# Recognizing a helical surface on a DinB-like protein

A surface that intersperses hydrocarbon side chains with carboxylates and amides poses a double problem: a binder must cover the greasy groups while compensating the polar ones for the water they lose. Here a nanobody faces such a site on the helices of a DinB-like domain-containing protein from the Bacteroidota/Chlorobiota group.

Target sequence: MNQSSINIEARTVLIQLIDSINQLTYDEYTQKIGLLSNATIGEHTRHIIELFQQLLVGYESKNINYDKRKRDIHIQENVDFAIECIANVIQNLEKDNKTLYLTTLYNNQDIITITNYHRELMYNIEHCIHHQAIIKIAFLYFEKTNIDENFGVAKSTIEYREQGIQ

Starting nanobody: QVQLVESGGGLVQAGGSLRLSCAASGFINNAVSMHWYRQAPGKEREWVAAIYLVIDFRHYADSVKGRFTISRDNAKNTVYLQMNSLKPEDTAVYYCNVRKFISPTEYEEYWGQGTQVTVSS

Predicted structure:
Amino acid sequence: MNQSSINIEARTVLIQLIDSINQLTYDEYTQKIGLLSNATIGEHTRHIIELFQQLLVGYESKNINYDKRKRDIHIQENVDFAIECIANVIQNLEKDNKTLYLTTLYNNQDIITITNYHRELMYNIEHCIHHQAIIKIAFLYFEKTNIDENFGVAKSTIEYREQGIQ
Amino acid sequence: QVQLVESGGGLVQAGGSLRLSCAASGFINNAVSMHWYRQAPGKEREWVAAIYLVIDFRHYADSVKGRFTISRDNAKNTVYLQMNSLKPEDTAVYYCNVRKFISPTEYEEYWGQGTQVTVSS
């Protein structure tokens, strides 16, 4: 069976996240970094994971609300557990594309928007790449250079580069 | 109900090798990862190695990297820890651990009873 290209992309960015945080000590993962407004790499990693998790939580009921995600401090404090959570997300990505209903708080009212699983995966991929770009800045702070050049880079930019256009 | 039985521990001279086994019964195929931990007398339990089943990724603590190898035999529901170039500092009770997610955000942990590894000088 063909895996959809969006599932492949989600797996790709999540494996890239694993490869980046796997290099970190506990101190590096949990250190507050001024350039990141005193956030940690662990906090950015947790945010990525929890949005994916919330999509998966709401898939069966068709009701997605990212504001109701459970905060789990273990994800932001423990690289092993973060990798565990990422692996579990990857294990559950392959699902039929179906209509979903997204609840968002807007001007103190809940607004329901019609969406679908693939579009929410696209949102999560872009959200992941956004936080990866922030994590990349933290790697420069720690003087780590062993990260993929495409880490935190939008897919359209990668494809442009691969065409050799510059 | 997951039951984990470790085996393969024993007494070995420094520089020697041991192979630990963790045999699982029950629904290990639903597990996301299997881990080895160790605990020396008077010390806190420390993580040693992991294998993440769906992504076939292996991860090691710095203290054992290059000396220990985690592997699996899916046919036997068994995970192994090959320990080479053993040092007295590796002396500990080694525990097998399985993590299984029961929802996208909630998991259960299962532990074996441990197997003793003693490395003499």

All structures and binding outcomes here are computed, not measured. Numbering runs sequentially along each chain, without an antibody scheme. Each variant is made from, and compared with, the best design so far, called the incumbent.

## 1. Isoleucine in place of Val54

Val54, in the binder's CDR2 loop, rests against target Gln91. With isoleucine here, predicted binding holds, and valine stays. The longer side chain meets only the same glutamine, so its extra carbon apparently adds little.

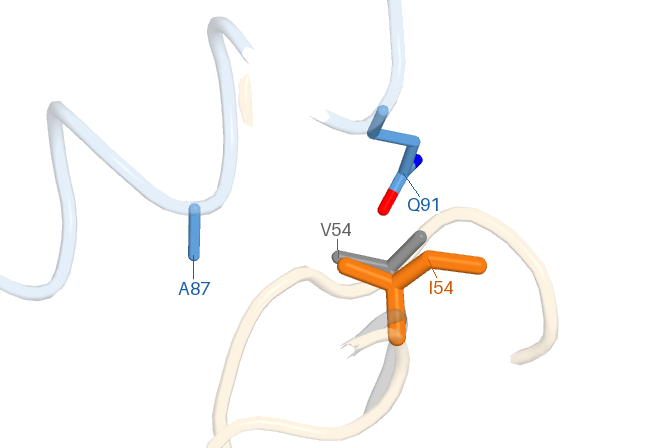
Val54 (gray) and its isoleucine replacement (orange) are shown with target Ala87 and Gln91 (blue). Dashes in these pictures mark polar contacts in a single prediction; the discussion ignores those that don't recur across predictions.

## 2. Asparagine in place of Val32

Val32 of CDR1 lies against target Ala87 and Asn88. For binding, asparagine is predicted to be beneficial, and this variant becomes the incumbent. The new residue hydrogen-bonds to target Asn88 and Gln91, probably satisfying amides that valine could only cover.

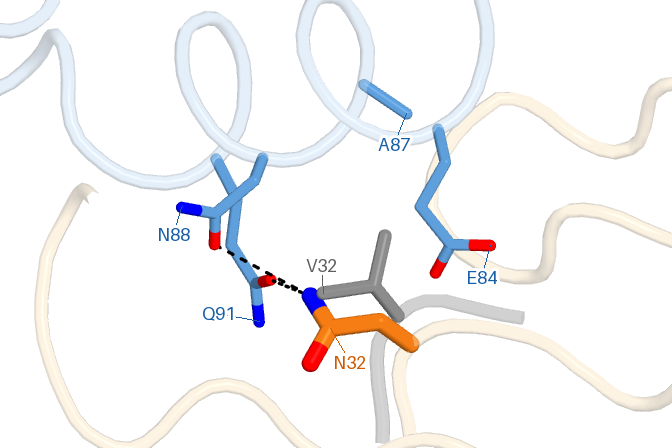
Asparagine replaces Val32 near target Glu84, Ala87, Asn88 and Gln91.

## 3. Isoleucine in place of Thr105

Thr105 of CDR3 touches target Gln53. Put simply, the isoleucine variant is expected to stick much as before, so threonine remains. Isoleucine also reaches target Val57, but this added hydrophobic contact brings no evident advantage.

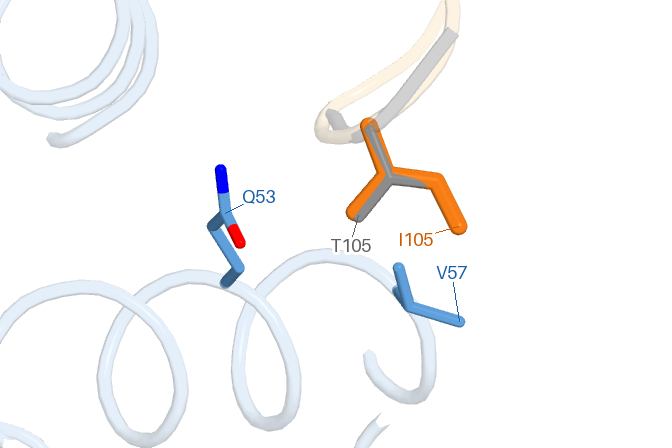
Isoleucine replaces Thr105 beside target Gln53 and Val57.

## 4. Phenylalanine in place of Tyr107

Tyr107 of CDR3 leans on target Phe81. The phenylalanine variant's affinity is estimated to be close to the incumbent's, and tyrosine stays. The rings still meet, suggesting that the hydroxyl is dispensable.

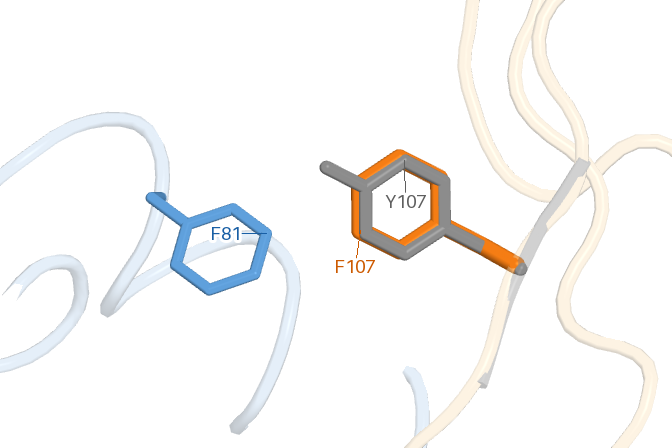
Phenylalanine replaces Tyr107 beside target Phe81.

## 5. Lysine in place of Tyr107

This mutation exchanges the ring against target Phe81 for a flexible, charged chain. Predicted binding worsens sharply, and the variant is dropped. Lysine still touches Phe81, but binder Ser33 and His35 lose their hydrogen bonds to target Glu84, as does binder Asn32 to target Gln91. An aromatic ring here may steady the wider interface.

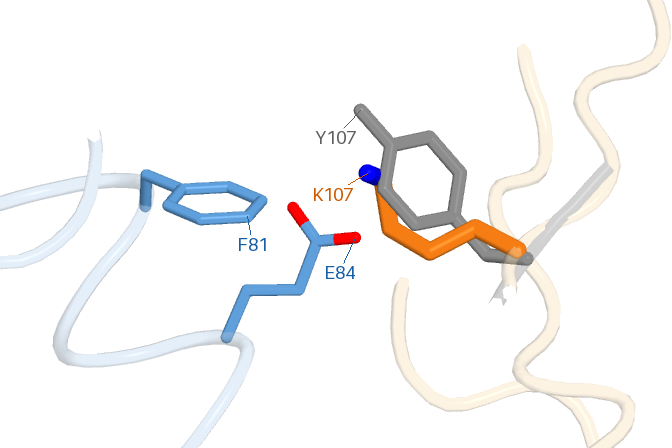
Lysine replaces Tyr107, shown with target Phe81 and Glu84.

## 6. Valine in place of Phe57

Phe57 of CDR2 covers target Ile18, Asn22 and Ile83. Valine is computed to be detrimental to binding, so phenylalanine is retained. Valine merely grazes Ile18 and is probably too short to span this patch.

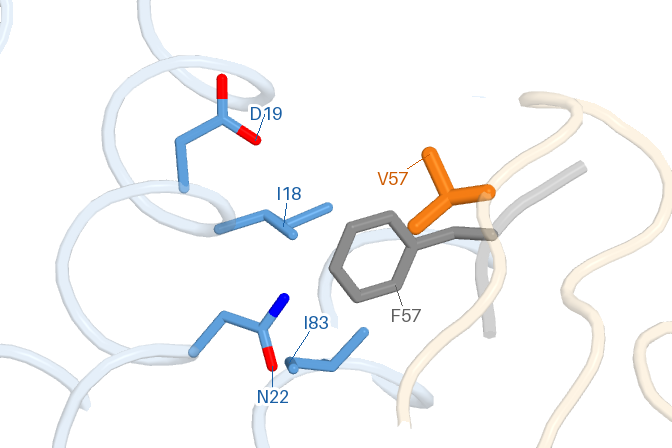
Valine replaces Phe57 near target Ile18, Asp19, Asn22 and Ile83.

## 7. Phenylalanine in place of Tyr52, valine in place of Ile55, threonine in place of Arg58

All three lie in CDR2. Tyr52 hydrogen-bonds to the backbone of target Asp80 and touches Ile83 and Glu84. Ile55 contacts target Ile15, Ala87 and Ile90, while Arg58 has no lasting partner. Together, the mutations are predicted to make the binder stick more tightly, and all are carried forward.

Phe52 lies against target Asp80, Ile83 and Glu84, Val55 trades target Ile90 for Ile18, and the Thr58 backbone hydrogen-bonds to target Asn22. Binder Phe57 shifts toward target Ile15 and Asp19, while binder Asn32 loses its bond to target Asn88. The loop may seat better overall, but no single mutation can be credited.

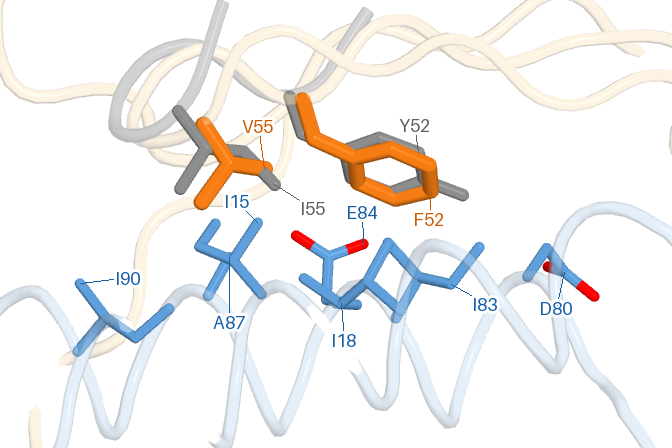
Valine replaces Ile55 and phenylalanine replaces Tyr52 amid target residues including Ile15, Ile18, Asp80 and Ile83.

## 8. Isoleucine in place of Val55, asparagine in place of Thr58, leucine in place of Phe101

Val55 touches target Ile15, Ile18 and Ala87, Thr58 bonds to target Asn22, and Phe101 of CDR3 covers target Glu84 and Asn88. This variant's estimated affinity falls far below that of the incumbent, which stands. Ile55 exchanges target Ile18 for Ile90, Asn58 finds no stable partner, and Leu101 keeps only target Asn88. Losses in both loops may contribute, though their shares cannot be separated.

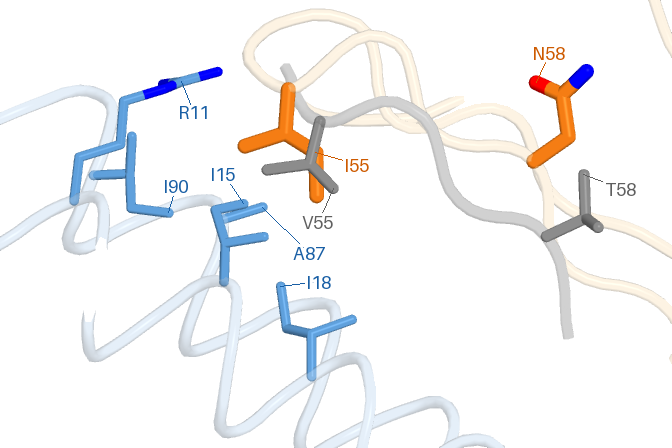
Isoleucine replaces Val55 and asparagine replaces Thr58, shown with target Arg11, Ile15, Ile18, Ala87 and Ile90.

## 9. Lysine in place of Pro104

Pro104 of CDR3 sits on target Leu56 and Val57, and its backbone hydrogen-bonds to target Gln53 and Asn88. With lysine, modelled binding worsens, so proline stays. Lysine keeps the hydrophobic contacts and adds target Asn92, but loses the Gln53 bond and approaches target Lys95. Charge repulsion and a looser backbone are plausible causes.

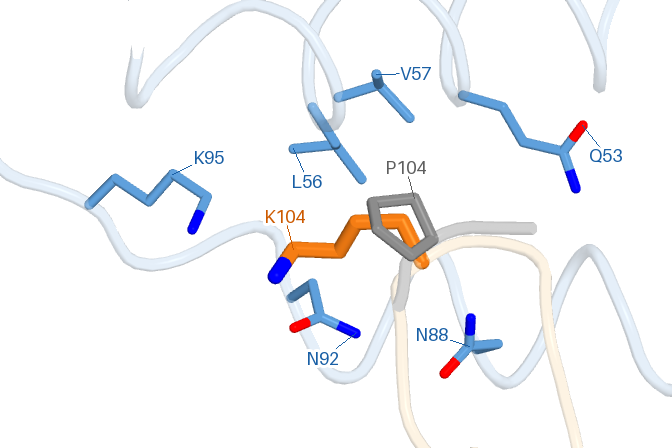
Lysine replaces Pro104 among target Gln53, Leu56, Val57, Asn88, Asn92 and Lys95.

## 10. Leucine in place of Ser33, Val54 and Phe101

Ser33 of CDR1 hydrogen-bonds to target Glu84, Val54 touches target Gln91, and Phe101 meets target Glu84 and Asn88. The three leucines are predicted to be severely detrimental and are discarded. No reliable bound arrangement emerges, so contacts cannot explain the result, although a leucine side chain cannot make serine's hydrogen bond.

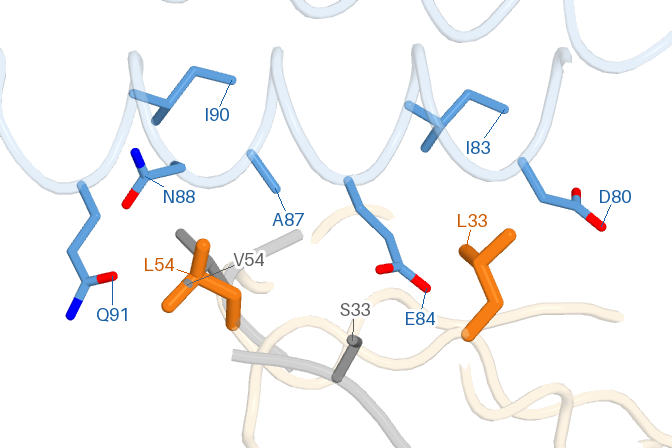
Leucines replace Val54 and Ser33, shown with target residues including Glu84, Ala87 and Gln91.

## 11. Asparagine in place of Ser33

Here an amide replaces the hydroxyl that bonds to target Glu84. The binder is expected to stick about as tightly as before, and serine remains. Asn33 touches Glu84 without the hydrogen bond, and several bonds elsewhere lapse. New packing, by binder His35 on Glu84 and binder Arg99 on target Phe81, may compensate.

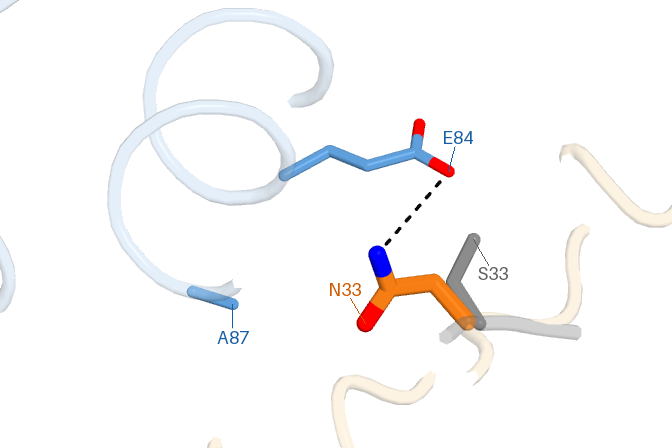
Asparagine replaces Ser33 near target Glu84 and Ala87.

## 12. Histidine in place of Ser103

Ser103 of CDR3 hydrogen-bonds through its backbone to target Asn88. The histidine variant's estimated affinity is near the incumbent's, so serine is kept. Histidine rests on target Val57 instead, and binder His59 gains a bond to the backbone of target Asn22, apparently an even exchange.

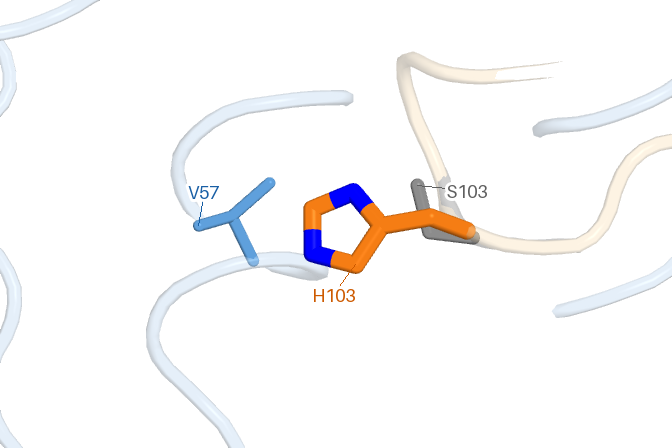
Histidine replaces Ser103 beside target Val57.

## 13. Leucine in place of Phe52

Phe52 spans target Asp80, Ile83 and Glu84. With leucine, computed binding worsens greatly, and the incumbent stands. Leucine gives up Asp80 for target Ala87, while binder Val55 and Phe57 both lose target Ile15. The flat ring may position the rest of CDR2 in a way that a branched chain cannot.

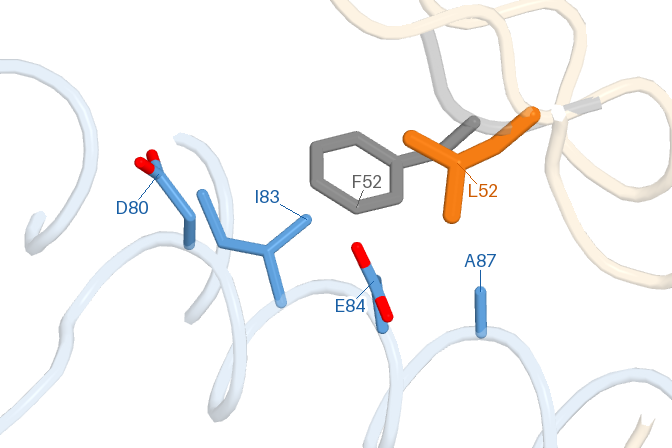
Leucine replaces Phe52 near target Asp80, Ile83, Glu84 and Ala87.

## 14. Threonine in place of Phe52

The same ring over target Asp80, Ile83 and Glu84 gives way to a small polar group. Threonine is predicted to be detrimental and is not kept. It only brushes target Glu84 and Ala87, and binder Asn32 and Ser33 lose hydrogen bonds. The missing ring is again a likely cause, though the contacts do not explain why threonine costs less than leucine.

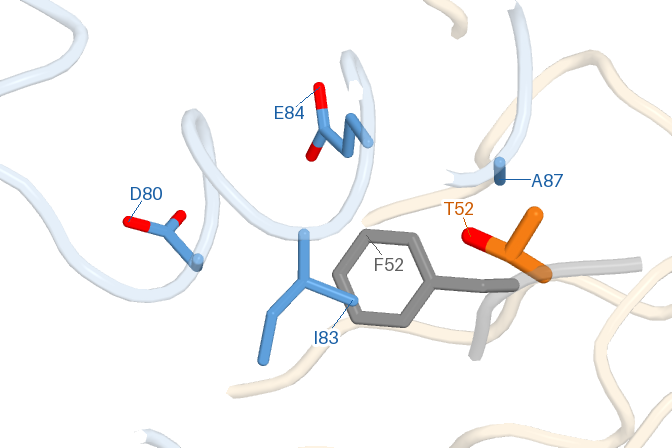
Threonine replaces Phe52 near target Asp80, Ile83, Glu84 and Ala87.

## 15. Tryptophan in place of Phe101

Phe101 lies over target Glu84 and Asn88. Put simply, tryptophan is predicted to make the binder stick more tightly, and it is adopted. It keeps both contacts, extends to target Phe81 and Cys85, and hydrogen-bonds to Glu84. The indole probably suits this mixed patch by combining a broad face with an NH donor.

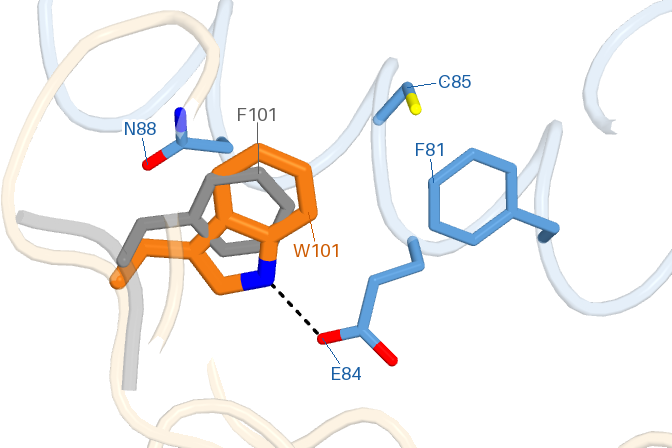
Tryptophan replaces Phe101 among target Phe81, Glu84, Cys85 and Asn88.

## What this target wants from a binder

The best design carries Asn32, Phe52, Val55, Thr58 and Trp101. It is predicted to bind far better than the starting nanobody, with a confidently modelled interface.

Final sequence: QVQLVESGGGLVQAGGSLRLSCAASGFINNANSMHWYRQAPGKEREWVAAIFLVVDFTHYADSVKGRFTISRDNAKNTVYLQMNSLKPEDTAVYYCNVRKWISPTEYEEYWGQGTQVTVSS

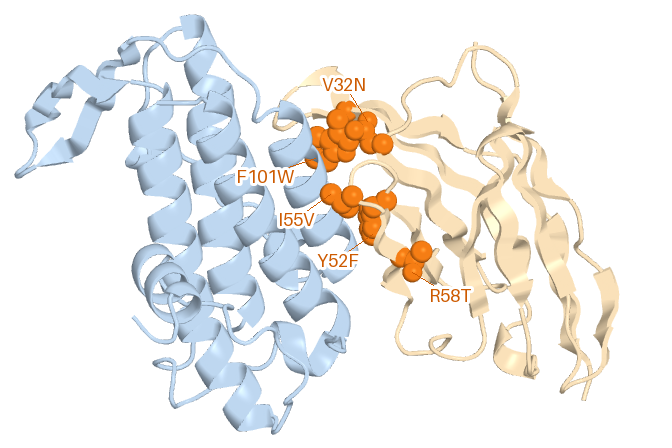
The final complex shows the target in pale blue and the binder in pale orange, with side chains that differ from the start as orange spheres.

The predictions favor aromatic cover accompanied by polar partners. Target Glu84 receives hydrogen bonds from binder Ser33, His35 and Trp101 and a salt bridge from binder Arg99. Nearby, an amide at binder position 32 pairs with target Gln91.

In CDR2, they favor rings at 52 and 57, over the target's Asp80 to Glu84 stretch and its Ile15 and Ile18, respectively. Binder Phe52, Val55 and Thr58 are supported as a set. In CDR3, they favor tryptophan at 101, proline at 104, and tyrosine or phenylalanine at 107 against target Phe81.

Binder positions 33, 54, 103 and 105 tolerate the single mutations tried, without predicted gain. The changes to avoid are smaller, nonaromatic residues at 52 or 57 and lysine at 104 or 107. Leucine at 101 is also suspect, although it appears only alongside other mutations.